The target is a DUF111 family protein from Eubacteriales, possibly a single domain of it. Its binding site spans several strands, a neighbouring helix and the adjoining loops.

Target sequence: MNGEIFSYLYEKLFEIGALDVYTQSIYMKKNRPAVKLSVLCIEKDLNNICTEILKQTTTFGVRYKKLSRMVLERRNIKVKSKFGNIFIKVAYYDGRILKYTPEYEQCKEISKNFNIPIRVVYDEINHEISKYIKTLSKGD

The starting design was a 70-residue minibinder: GYDDDDDSVYEIEMYLLLDGSPTLPQPEDGTFIQVNGKVFNYEEDLANLSPADRAEVDAMIAAYEADDDQ

Here is the predicted structure of the unmutated complex.
Amino acid sequence: MNGEIFSYLYEKLFEIGALDVYTQSIYMKKNRPAVKLSVLCIEKDLNNICTEILKQTTTFGVRYKKLSRMVLERRNIKVKSKFGNIFIKVAYYDGRILKYTPEYEQCKEISKNFNIPIRVVYDEINHEISKYIKTLSKGD
Amino acid sequence: GYDDDDDSVYEIEMYLLLDGSPTLPQPEDGTFIQVNGKVFNYEEDLANLSPADRAEVDAMIAAYEADDDQ
């Protein structure tokens, strides 16, 4: 199976809902060179993705397992800015805000609509987020 | 009652021999297999297979297990 076929499979898998697709070069028994293909998805897409792999590849079987994950508590928060309302993802640890990330597509759209370099948009949005977070830290 | 606030995430894995030979990992809970152009979830669908389809599944598994042992 050559790299062009993998590129096709990657594109199709993301189209039908894969969250990530990755490969590892391995040797199987009898010292046979092989590729392990791994795909992450949510439950609703599991059947379709497995079916597509079976249709598109030489494997007659795929294994799947539900992942046990340790995940930070996360919230999407709306923050008012001079560019309008923006959405950020905030992660918490031990009840405190640990990190936050503005949504890239929002920053890109703002940069385009206001004709401002995207770096400047990020700086302004991070400033607004910092001010908002300070109001949360001052209490209820 | 604490439930995840995200959908459950699954990892799918499979193996592709570089020479293009077919592969079949040993079936177990959490395996989809393809037999006679039909796709089955090994655990969930076995009870609903026709006797003919079940025989083909068993034969395919046995053939791959025998090849893997050599």

In the starting complex, the binder's first strand ran between two target strands, hydrogen-bonding to V35–C41 on one side and R63–L67 on the other. Its following loop and second strand lay along target T58–Y64. All structures and effects here were computed by comparing predicted interfaces, and none was measured. Each candidate added mutations to the template, meaning the best design so far.

The first candidate carried L17K, Q34E and N41Y, and the predicted verdict was an impaired binder. K17 put a positive charge beside target R32, which lost its bonds to binder D19 and S21. E34 gave up contact with target L54 and F60, and Y41 lost the asparagine's hydrogen bond to target Y64. Any of these could have contributed.

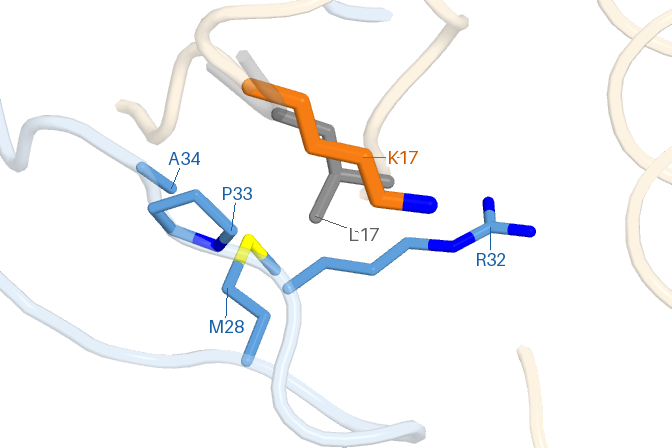
L17K beside target M28 and R32, with the old side chain in gray, the new one in orange and target residues in blue. Only one of the repeated predictions is pictured each time, with dashes for its possible hydrogen bonds; the text counts only contacts that most of the models share.

When E11D, I12A, F32Y and D69S were made, predicted binding stayed about level. The shorter D11 no longer reached target Y22 or formed a salt bridge with K65. A12 kept its backbone bond to target V39 but withdrew from the hydrophobic pocket around L46, I49 and C50. Y32 retained most of the phenylalanine's contacts, and S69 made no lasting ones. The contacts did not explain why these losses cost so little.

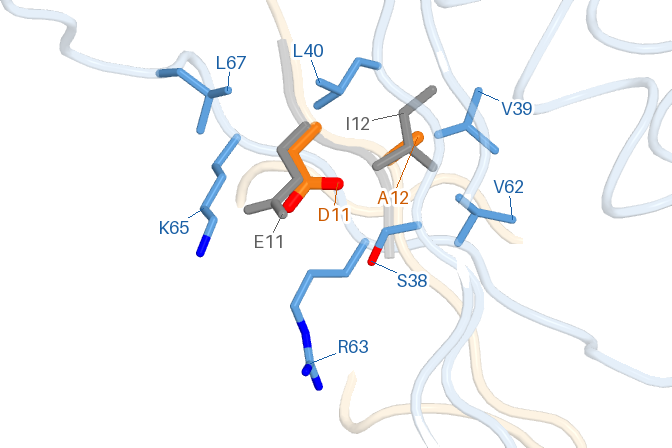
I12A and E11D near target V39, L40, V62 and K65.

With D6Y, Y10D and N41I, the binder's predicted affinity fell sharply. The model could not place this candidate reliably, so only the old contacts offered clues. Binder D6 had been free of the target, whereas Y10 had rested against target E43, L46, Y64, K65 and K66, and N41 had bonded to Y64. Replacing a broad ring with a short acid near E43 was a plausible cause.

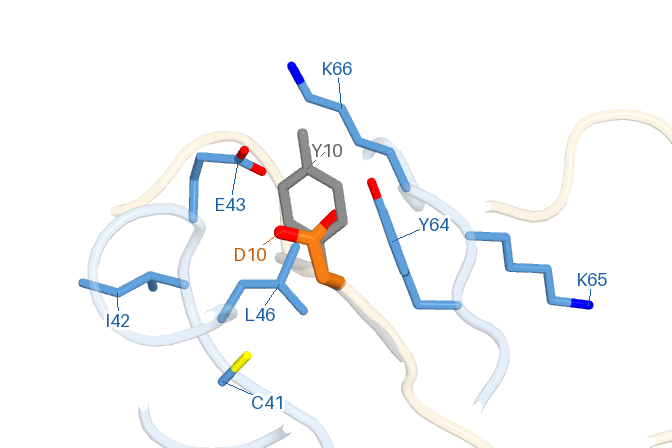
Y10D among target E43, L46, Y64 and K66.

According to the model, L17K, F32Y and Q34E probably left affinity much as it was. K17 again sat near target R32, and binder D19 again lost its salt bridge. Y32 still lay against target L46, C50 and Y64, while E34 touched L54. Since the first candidate shared L17K and Q34E, suspicion for that earlier drop shifted to N41Y, unless F32Y compensated here.

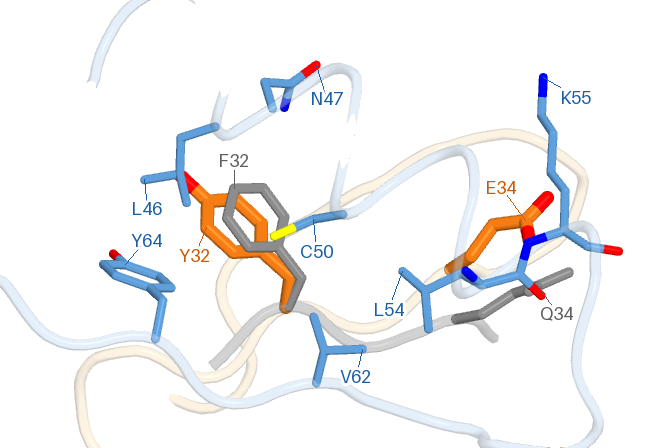
F32Y and Q34E near target C50, L54 and Y64.

D5P, I12L and D68N together were predicted to be neutral. L12 filled much the same pocket as isoleucine, trading target V39 and C41 for Y64, as suits a hydrophobic side chain of equal size. P5 met target V71. N68 lost the salt bridge to target K29, while binder D3 gained one with K89.

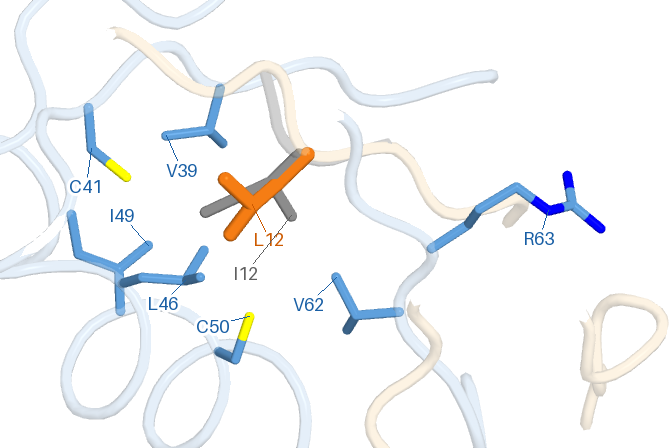
I12L among target L46, I49, C50 and V62.

Judged against the template, the candidate with V9E, L17Y and Q34K had a firmer predicted hold. E9 left target L19 and R69 but added a backbone bond to C41 and a hydrogen bond to the backbone of E43, despite the nearby like charge. Y17 and K34 preserved their predecessors' contacts. Better strand pairing may have helped, though no mutation was tested alone. This candidate became the template.

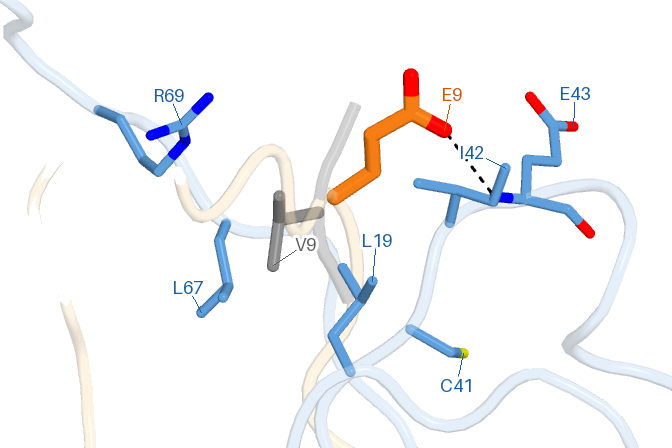
V9E beside target C41, I42, E43 and L67.

For Y10E, Y15F and G30V, the predicted verdict was a severely impaired binder. No dependable arrangement of the complex emerged. Position 10 had again exchanged its ring for an acid. F15 lacked only the hydroxyl of a tyrosine that had touched target I26, M28 and K36. G30 had made a backbone bond to target Y64, and valine may have fitted poorly in that loop, since glycine allows backbone angles that branched residues resist.

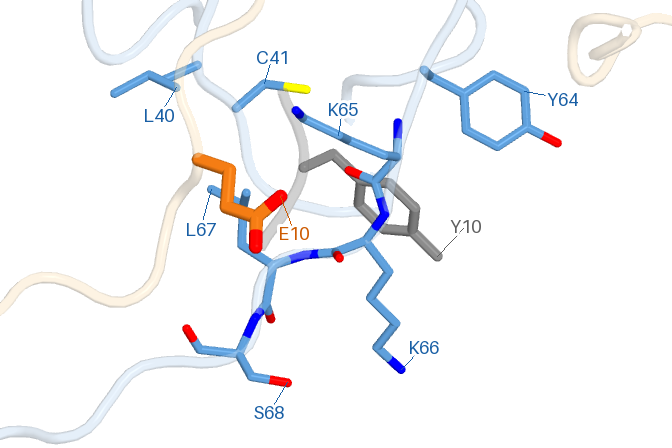
Y10E overlaid on the earlier design's pose, near target Y64, K65 and K66.

Making S8A, L24Y, V39I and L46Y raised predicted binding. A8 stayed against target L40 and added a backbone hydrogen bond to R69. Y24 kept the contact with target F60, and I39 those with T51 and L54, each perhaps covering its partners better with a larger side chain. Binder position 46 had no steady partner before or after. All four mutations passed into the template.

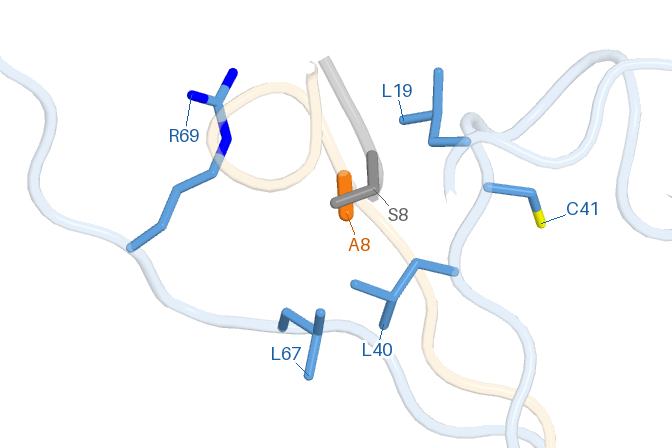
S8A near target L40 and R69.

The next candidate introduced D6S, I12R and P25Q, and its computed affinity dropped steeply. The model found no trustworthy placement. Binder D6 had bonded to target R69 through its backbone, and P25 had rested on G61. I12R was the likeliest culprit, because it directed a long, charged side chain toward the hydrophobic pocket of target V39, L46, I49, C50 and V62.

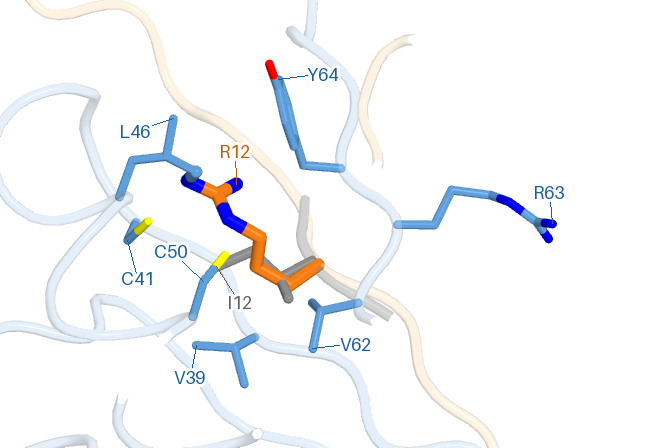
I12R among target V39, L46, C50 and V62.

In the model, I12S, F32M, K34W and D67Q lowered affinity greatly. S12 retained only its backbone bond, and M32 lost target L46 and N47. W34 lay against target L54 and K55 without the lysine's hydrogen bonds to L54 and F60, and Q67 lost a salt bridge to K29. Alanine had been tolerated at position 12, so an emptier pocket alone seemed an insufficient explanation. Serine's polarity or the accompanying losses may have mattered.

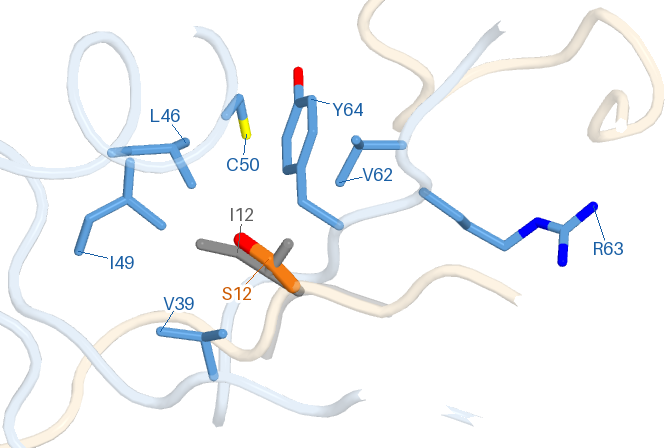
I12S facing target L46, I49, C50 and V62.

D5Y, E11Y, Y17A and P22L came out neutral in the prediction. Y5 removed a like-charge pairing with target D20. Y11 exchanged the glutamate's polar links to target Y22 and K65 for hydrogen bonds to K36 and S38. Meanwhile, A17 lost M28 and only grazed R32, and L22 kept F60 but lost T58. The gains and losses may have cancelled.

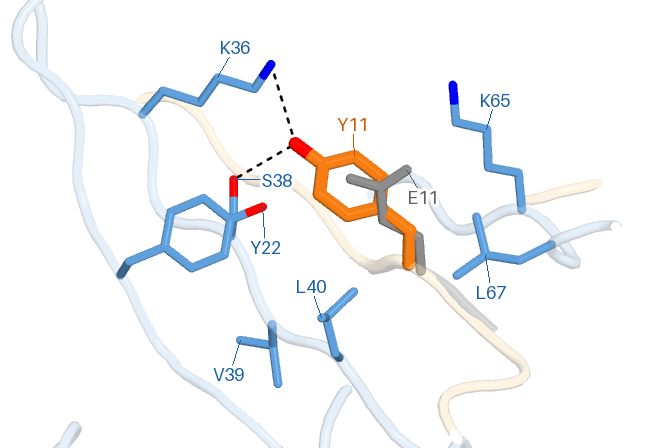
E11Y near target K36, S38, L40 and K65.

Compared with the template, E11L, M14A and P25T tightened the predicted grip. L11 dropped the polar links to target Y22 and K65 but kept its contacts with L40, K65 and L67, a largely nonpolar surface that plausibly suited leucine. T25 added a hydrogen bond to the backbone of target G61 and touched R63. A14 gave up the methionine's contacts with target L37, I53, T57, T59 and V62, although binder L16 now reached T59. This set became the template, without showing that every mutation in it helped.

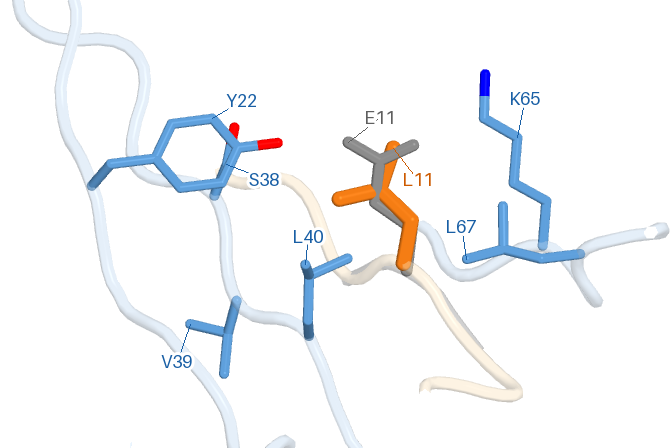
E11L beside target L40, K65 and L67.

For Q26K and I33Q, the predicted verdict was an improved binder. Before and after, position 26 only brushed target R63, and position 33 only skimmed L54, F60 and G61. Small contacts were even lost elsewhere, so the interface did not account for the gain. Both mutations were carried forward.

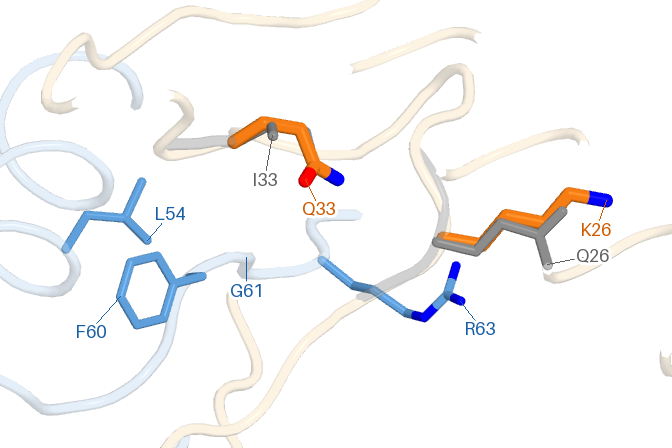
I33Q and Q26K near target L54, F60, G61 and R63.

When Y17E, F32N and I39V were made, predicted binding went down heavily. E17 formed a salt bridge with target R32 but left M28, and binder D19 and S21 lost their bonds to that arginine. The small, polar N32 abandoned target N47, C50 and Y64 along with the backbone bond to V62, and V39 lost T51 and L54. Valine had served in earlier templates, which pointed more toward the other two mutations.

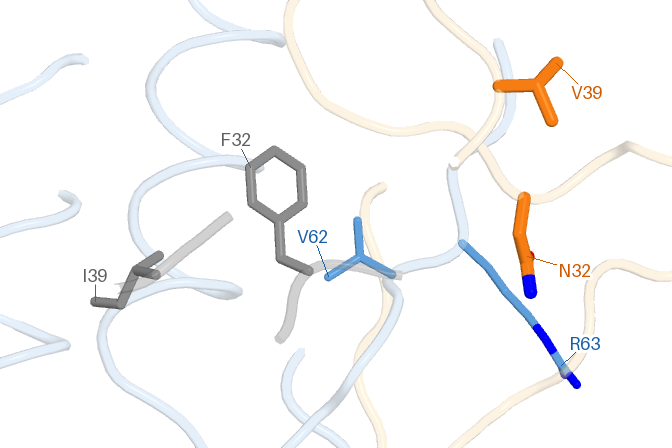
F32N and I39V near target V62 and R63, with the old binder overlaid on the new pose.

L16V, Y24I and F32W modified the binder next, and its modelled affinity fell a long way. V16 traded target T59 for F6, and I24 scarcely reached F60. W32 kept the phenylalanine's contacts, but binder N41 no longer lay against target Y64, and T23 lost its backbone bond to T58. A loosened hold around target T58–F60 was one possible cause, and crowding by tryptophan another.

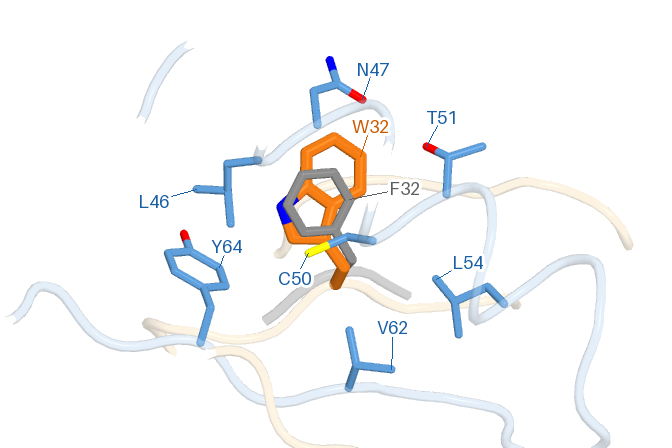
F32W among target N47, C50 and Y64.

The model indicated that Y10E, L16F, Y24M and F32M weakened binding substantially. E10 formed a salt bridge with target K66 but lost the tyrosine's other contacts. The binder shifted, with F16 now bonding to target L37 instead of V35 and I12 gaining a bond to C41, which suggested that the strand had slipped in register. M24 and M32 largely kept their partners.

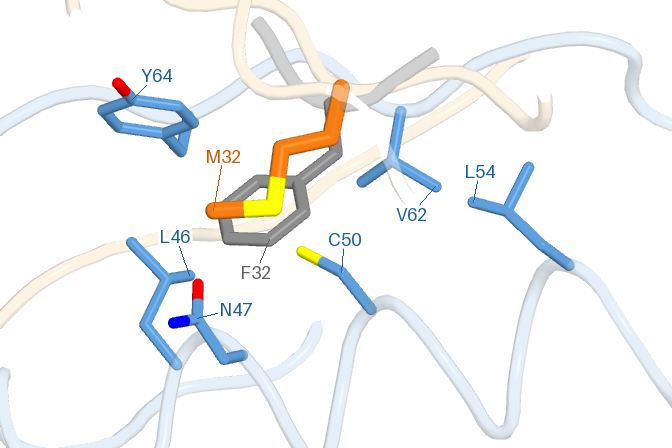
F32M near target L46, N47, C50 and Y64.

The best design overall was the template established by Q26K and I33Q, predicted with a confident interface to bind far better than the start. It also carried S8A, V9E, E11L, M14A, L17Y, L24Y, P25T, Q34K, V39I and L46Y.

Final sequence: GYDDDDDAEYLIEAYLYLDGSPTYTKPEDGTFQKVNGKIFNYEEDYANLSPADRAEVDAMIAAYEADDDQ

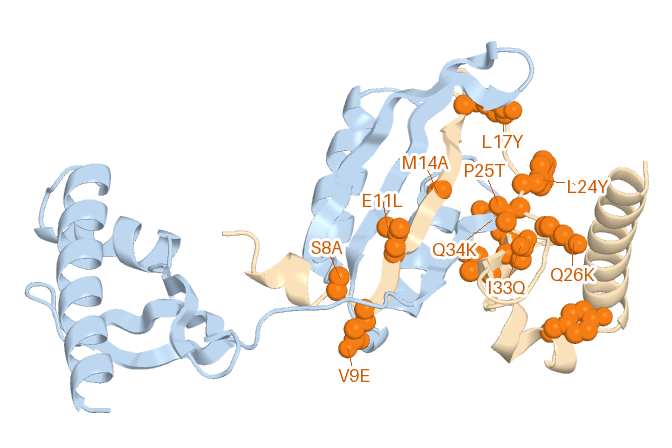
The whole final complex, with the target pale blue, the binder pale orange and side chains that differ from the start as orange spheres.

For this target, the predictions favored a binder whose residues 9–16 paired with target strands on both sides, supported by backbone bonds from positions 23, 30, 32 and 34 to target T58–Y64. Along the first strand they favored tyrosine at 10, against target L46 and Y64, and a nonpolar residue at 12, with isoleucine, leucine and even alanine tolerated. Positions 11, 14 and 17 were more permissive, ending as leucine, alanine and tyrosine.

Beyond that strand, the predictions favored phenylalanine or tyrosine at 32 against target C50 and Y64, with asparagine at 41 bonding to Y64. The best design also placed tyrosine at 24 against target F60, threonine at 25 by G61, and lysine at 34 and isoleucine at 39 against L54.

The substitutions to avoid were acids at 10, arginine or serine at 12, and asparagine, methionine or tryptophan at 32. Replacing L16, G30 or N41 also accompanied predicted losses. Because mutations always came in groups, these preferences remain inferences about individual positions.